# Substitutions in a nanobody against a WbqC family protein

The target is a WbqC family protein from Bacillales.

Target sequence: MKRLIVAVHQPNYIPWIGFFDKMDQADIFVILDTVQHSRTSVTHRNSIKCPSGSLLLSVPLQNKGQAINQLMINEDHNWNDNHWKSIAYNYRRSKYWELYEDDFKQIYQSNWKHLVDLNMSIIQLVINILKIETNVVKESTFPVDMGVGSSRIVNICKHIGATTYLSGIGAKAYNDEQQFEQNDINLVYQEFIHPYYNQQWGPFMSHLSVLDLIFNQGPQSIDIIRNYRNSTKKSEVYNG

Starting nanobody, numbered sequentially along the chain: EVQLVESGGGLVQAGGSLRLSCVASGISLSELNLAWYRQPPGNERDWVATIHDENGKYADSVKGRFTVSRDNAKNTLYLQMNSLEPEDTATYYCWDLLRDIWGQGTLVTVSS

Modelled complex:
């Protein structure tokens, strides 16, 4: 393999479409499960569509201020039943609900202690649905500490032998481009174009959970993501 | 079943050279993401080198002295260690990133 594209991301709950677009473009996708959780993080929450707009689903946590892989779900809440009922109520009339219902129901019926295990189970199910072939690894499986701050990403890339690091555009202000260059790593940015597609309820709403895409669009969901990604290329025609 | 077996360790005088081998079985080397790590006596494991295609990445402490290479026909990853120093004394391991699989290790001792 002459070119090796690495991307990184925190293990988000029911992630948005851009998470999977980034993953689909990488050869190896590293889950940053050892970074510190912040209160403003989307690691434990995301939105689905409902008749009045969007509905935020938030997984209750026992602890805070620790590494993401140490976060435990607060079992005193009936969160899993409540989240499942919200998802089912809002998507059971979607075109592809019955195709995926049982697989997601099994996840929500399971007893989850650690947030990361819940999130990774959902992420893996969505990977399978989307037919993404990217190799996904957790940073916690690396035999050494990758460090902190801006050098953490560079160290991950070096340990993998990456030729290219695919960064989210939101990190442009934080990336130390000289560190990547000094380590012979080509830094590129994700140019995400949010797709339009038929949804339940009212006008189109962007930046929801990927669940909105897969329940409404089913097996063609990955083609929708890829066709919109390619729409910035001159003279290119979508094959959706 | 995927297995990794290191060999080539031993006792060497400072300034000397050794070549370590990591033989993969149960899978083609081209399907693995392999790296060399080492564990000095009484210390934690340290990253040494990784190879992607023909290009090596190296820890600063070994850059210029160590070279990682592969021979797909022999399903083997190599670590050529030159200008060895006593601080290179460690058990050397190969590791597969994707499966989190280690070899048994091979001991390198560098005497002054």

All structures and binding effects here are computational predictions, not experimental measurements.

## 1. Thr50Phe

Thr50Phe, in CDR2, ranks far lower than the template (the best design so far, here the starting nanobody). Thr50 hydrogen-bonds to the backbone of target His159 and rests against His159 and Ile160, at the end of a helix. The variant cannot be placed reliably on the target; phenylalanine lacks the hydroxyl and is probably too bulky.

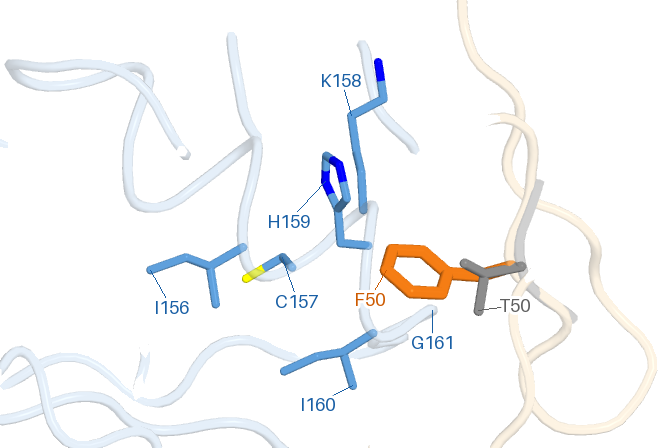
Thr50Phe overlaid on the template's pose near target His159 and Ile160, with the old side chain gray, the new one orange and target residues blue. The close-ups each come from a single predicted structure, whose polar contacts are dashed; the description keeps to bonds found in a majority of the models.

## 2. Asn33Asp + Thr50Arg + Leu97Phe + Leu98Trp

With Asn33Asp + Thr50Arg + Leu97Phe + Leu98Trp, computed binding goes down sharply. In the template, CDR1's Asn33 grazes target Leu4, Ile28 and Ile160, while in CDR3 Leu97 meets target Phe142 and Ile160 and Leu98 meets Asn135. No dependable pose emerges. Added charge and bulk may suit this largely nonpolar surface poorly, but no single substitution can be blamed.

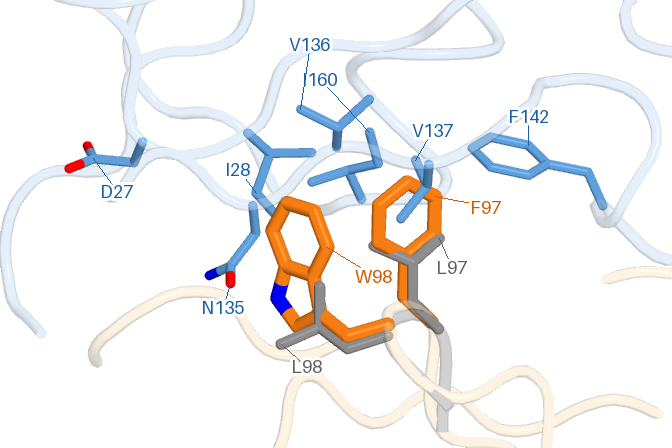
Leu97Phe and Leu98Trp overlaid on the template's pose near target Ile28, Asn135, Phe142 and Ile160.

## 3. Thr50Phe + Asp53His + Leu97Val + Leu98Ser

Thr50Phe + Asp53His + Leu97Val + Leu98Ser underperforms badly in silico. Besides altering Thr50, it shortens both CDR3 leucines and replaces CDR2's Asp53, which lies against target Met1 and Lys2. The pose is again uncertain. Thr50Phe alone causes a large drop, so we learn little about the other substitutions.

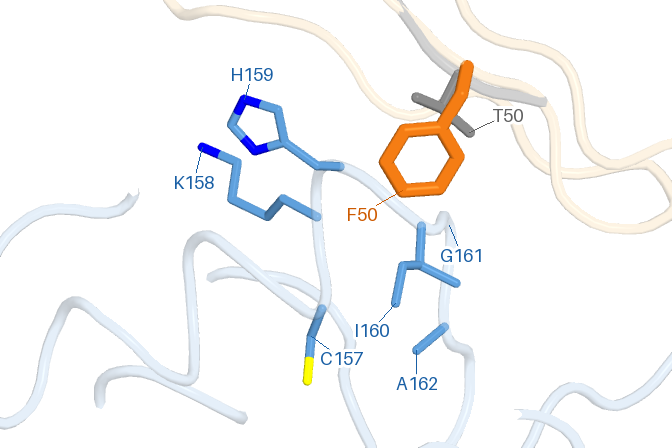
Thr50Phe overlaid on the template's pose beside target Lys158 through Gly161.

## 4. His52Tyr

His52Tyr, in CDR2, is computed to be highly unfavorable. His52 hydrogen-bonds to the backbone of target Lys2 and fits among Lys2, Leu4 and Gly161. The variant has no trustworthy pose, perhaps because tyrosine is longer and cannot reproduce the geometry of the histidine ring.

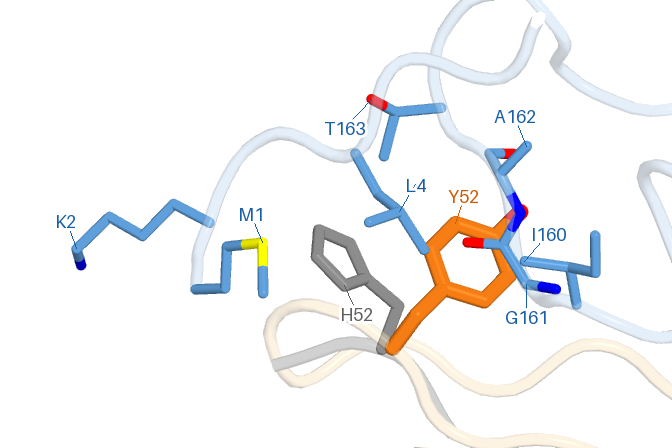
His52Tyr overlaid on the template's pose among target Lys2, Leu4 and Gly161.

## 5. Lys57Gly

Lys57Gly ranks lower than the template. This CDR2 lysine donates a hydrogen bond to the backbone of target Asn183, and the variant's placement is uncertain. Glycine leaves no side chain to touch the target and makes the backbone more flexible; either could contribute.

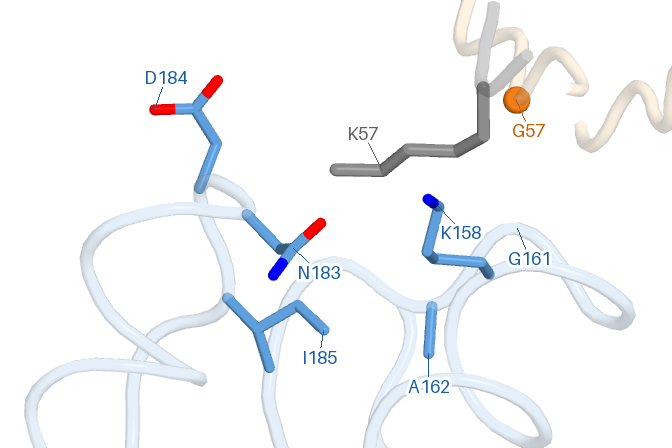
Lys57Gly near target Gly161 and Asn183.

## 6. Trp95Leu

Computed binding goes down steeply with Trp95Leu. This CDR3 tryptophan lies against Phe142 and Pro143 in a target loop, and the variant yields no reliable complex. Leucine is still hydrophobic, so the likely requirement is a broad aromatic face to cover the target's rings.

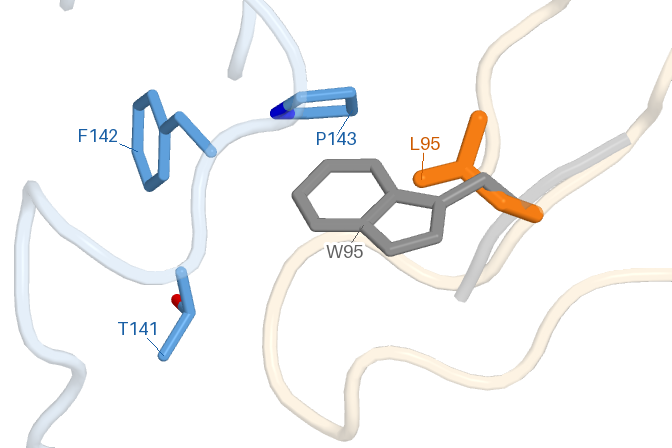
Trp95Leu overlaid on the template's pose beside target Phe142 and Pro143.

## 7. Thr50Asn

Thr50Asn ranks far lower, and the starting nanobody remains the template. Asparagine can form hydrogen bonds, yet the variant finds no convincing pose. Polarity alone therefore seems insufficient: threonine's compact, branched shape probably lets it bond to the backbone of target His159 while fitting against Ile160.

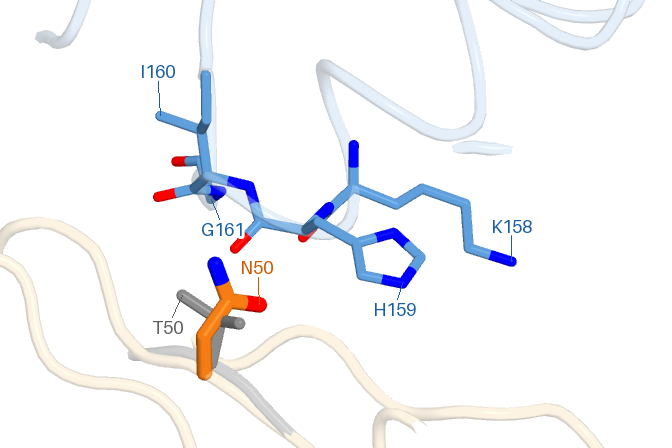
Thr50Asn overlaid on the template's pose near target His159 and Ile160.

## 8. Asn33His

Asn33His outperforms the template by a wide margin in silico and replaces it. Where asparagine only brushes the target, histidine settles against Ile28 and Ile160 and hydrogen-bonds to the Ile160 backbone. Its ring plausibly fills spare room while supplying a polar partner for that backbone.

Nearby, binder Tyr37 trades packing against target His159 for a hydrogen bond to it, and binder Lys57 picks up the contact with target Gly161 that His52 loses.

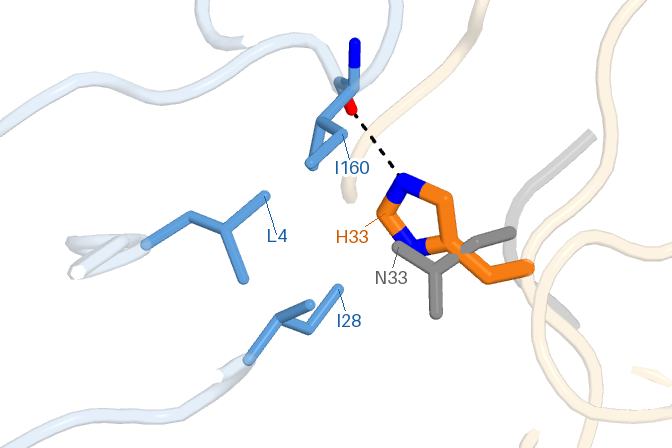
Asn33His beside target Leu4, Ile28 and Ile160.

## 9. Leu97Ile

With Leu97Ile, computed binding goes up, and the substitution is carried forward. Leucine touches target Val137, Phe142 and Ile160 in the template, whereas isoleucine keeps only Phe142, so its own contacts do not explain the gain.

Its different branching may help neighbors settle. Binder Trp95 now reaches target Thr141, Leu98 reaches target Ile28, and Tyr37 rests against His159 again while leaving Val144.

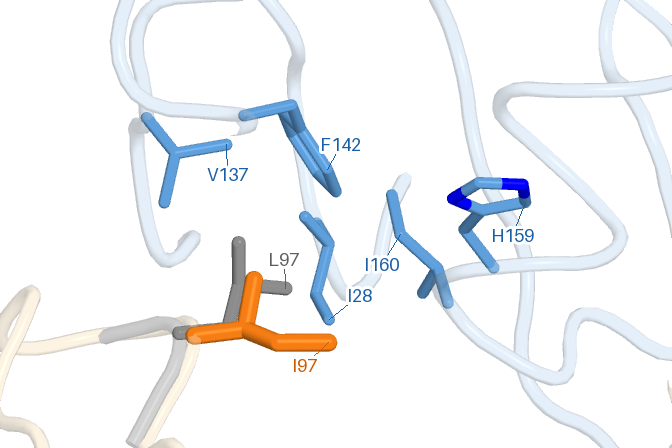
Leu97Ile near target Val137, Phe142 and Ile160.

## 10. Asp53Gln

Asp53Gln is computed to be unfavorable. Both side chains lie against target Lys2, but binder His33 loses its contact with target Ile28. The longer glutamine may shift the binder slightly; it also removes a negative charge beside a lysine. The contacts leave the cause open.

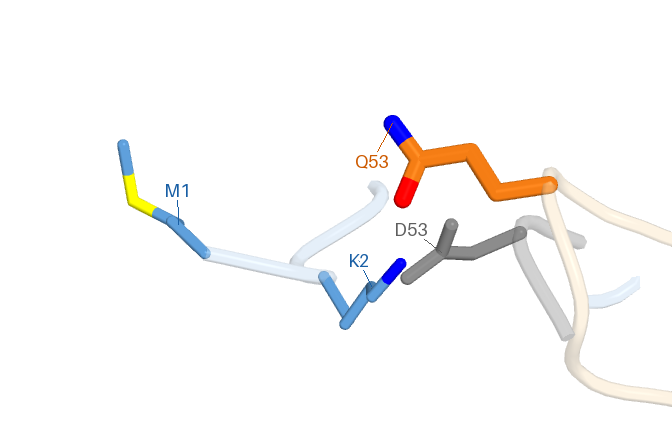
Asp53Gln beside target Met1 and Lys2.

## 11. Leu98Lys

Leu98Lys underperforms severely in silico. Leucine spans target Ile28 and Asn135, both on strands, while lysine retains only Asn135. Giving up a hydrophobic contact and bringing a charge near nonpolar surface probably accounts for the loss.

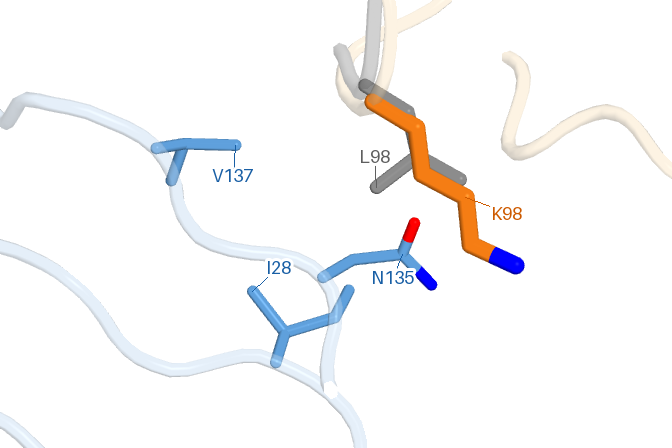
Leu98Lys near target Ile28, Asn135 and Val137.

## 12. Ser28Ala + Lys57Tyr + Leu98Ile + Asp100Asn

Ser28Ala + Lys57Tyr + Leu98Ile + Asp100Asn ranks higher and becomes the template. Binder position 28, in CDR1, makes no persistent target contact before or after. Ile98 retains target Ile28 and Asn135, and Asn100 in CDR3 retains Thr141.

Tyr57 stays against target Gly161 but gives up the hydrogen bond to Asn183, so that bond is dispensable here. A flat ring may suit the exposed backbone at a glycine, although this variant cannot assign credit to any one substitution.

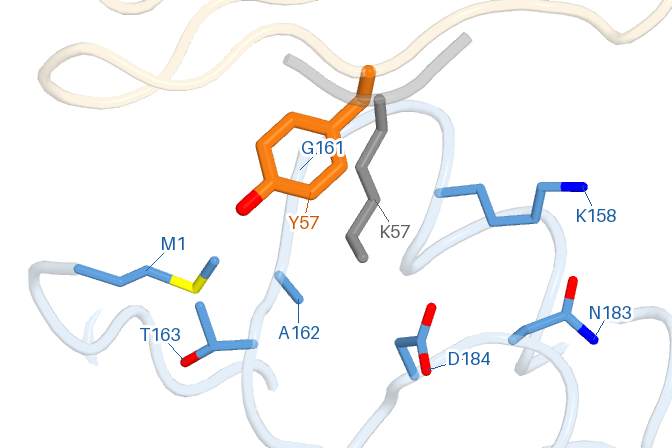
Lys57Tyr near target Gly161 and Asn183.

## 13. Trp95Glu

Trp95Glu makes computed binding go down. Tryptophan covers target Thr141, Phe142 and Pro143, whereas glutamate only skims Pro143. Binder His33 also loses its packing and hydrogen bond with target Ile160, and Asp53 leaves Lys2.

New contacts from His33 to target Leu4, Tyr37 to Val144 and Thr50 to the Lys158 backbone do not compensate. As with Trp95Leu, the large ring appears to matter, perhaps by positioning the whole binder.

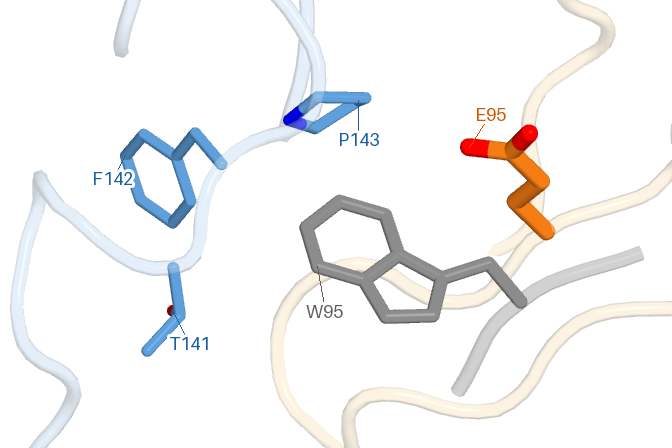
Trp95Glu beside target Thr141, Phe142 and Pro143.

## 14. Ile98Leu

Ile98Leu ranks about level with the template, which keeps Ile98. Either isomer contacts target Ile28 and Asn135. This reversal suggests that the gain in variant 12 comes from somewhere among its other substitutions.

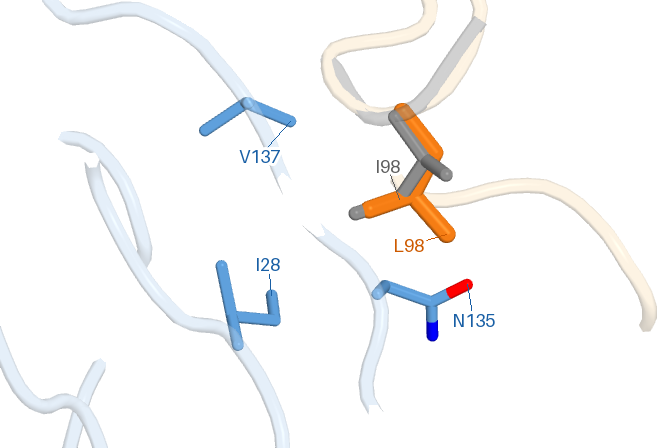
Ile98Leu near target Ile28 and Asn135.

## 15. Asp53Ser

Asp53Ser leaves computed binding essentially unchanged, and Asp53 stays. Serine makes only glancing contact with target Lys2, so neither close packing nor negative charge seems essential here. The penalty for glutamine is thus more plausibly a matter of length than of lost charge.

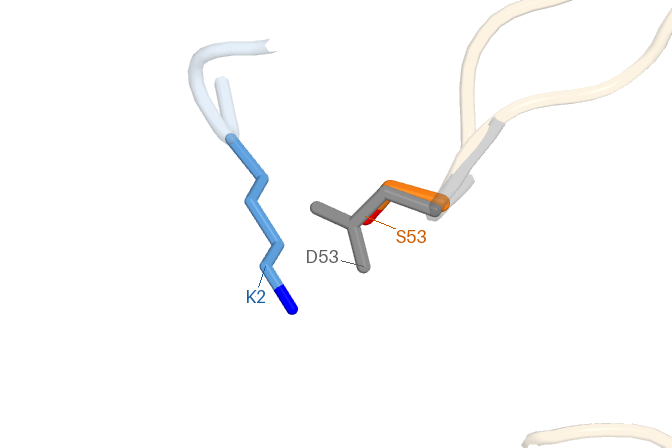
Asp53Ser beside target Lys2.

## 16. Asp53Asn + Tyr57Ile + Ile97Pro + Ile98Val

Asp53Asn + Tyr57Ile + Ile97Pro + Ile98Val is computed to be strongly unfavorable. Asn53 adds a hydrogen bond to the backbone of target Lys2, and Val98 keeps Ile28 and Asn135. However, Ile57 meets target Lys158 instead of Gly161, and Pro97 leaves Phe142 and merely brushes Val137.

Binder His33 again loses both its interactions with target Ile160, and Trp95 loses Thr141, despite new contacts from His33 to Leu4, Thr50 to the Lys158 backbone and His52 to Gly161. Proline may distort CDR3, but its effect is not isolated.

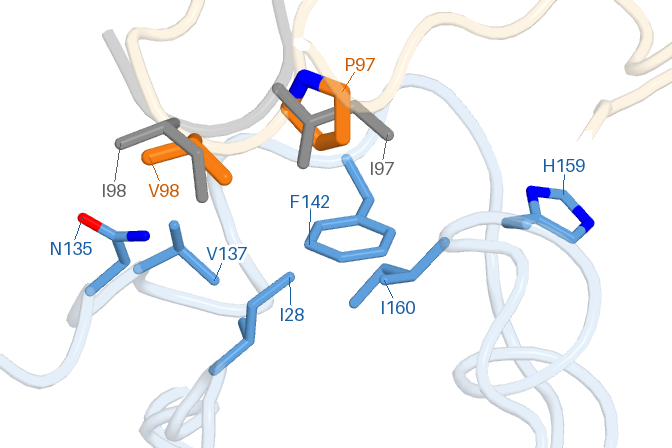
Ile97Pro and Ile98Val near target Ile28, Asn135, Val137 and Phe142.

## What the predictions favor for this target

The best design is variant 12, which carries Ser28Ala + Asn33His + Lys57Tyr + Leu97Ile + Leu98Ile + Asp100Asn. It ranks far higher than the starting nanobody, and its interface is predicted with confidence.

Final sequence: EVQLVESGGGLVQAGGSLRLSCVASGIALSELHLAWYRQPPGNERDWVATIHDENGYYADSVKGRFTVSRDNAKNTLYLQMNSLEPEDTATYYCWDIIRNIWGQGTLVTVSS

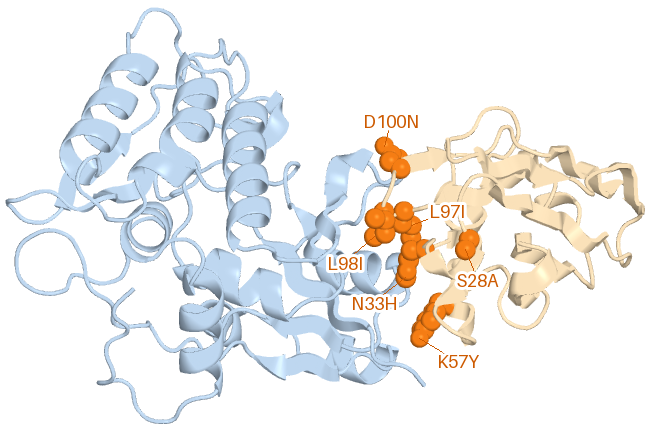
The final complex, with the target pale blue, the binder pale orange and side chains that differ from the start as orange spheres.

At the end of the target helix, the predictions favor binder His33 and Thr50, which combine close packing with hydrogen bonds to the backbones of Ile160 and His159, respectively. Framework Tyr37 and Trp47 also contact this helix, though neither is varied.

Over target Thr141, Phe142 and Pro143, they favor the broad ring of Trp95, with Ile97 against Phe142. Binder position 98 suits leucine or isoleucine, reaching target Ile28 and Asn135. In CDR2, they favor histidine at 52 by target Leu4, a short residue such as aspartate or serine at 53, and a substantial side chain such as tyrosine at 57 over target Gly161.

The changes to avoid are bulk or an amide at binder position 50, tyrosine at 52, glutamine at 53, glycine at 57, loss of the ring at 95 and lysine at 98. New contacts elsewhere do not rescue predicted binding in the variants where His33 loses its hold on target Ile160.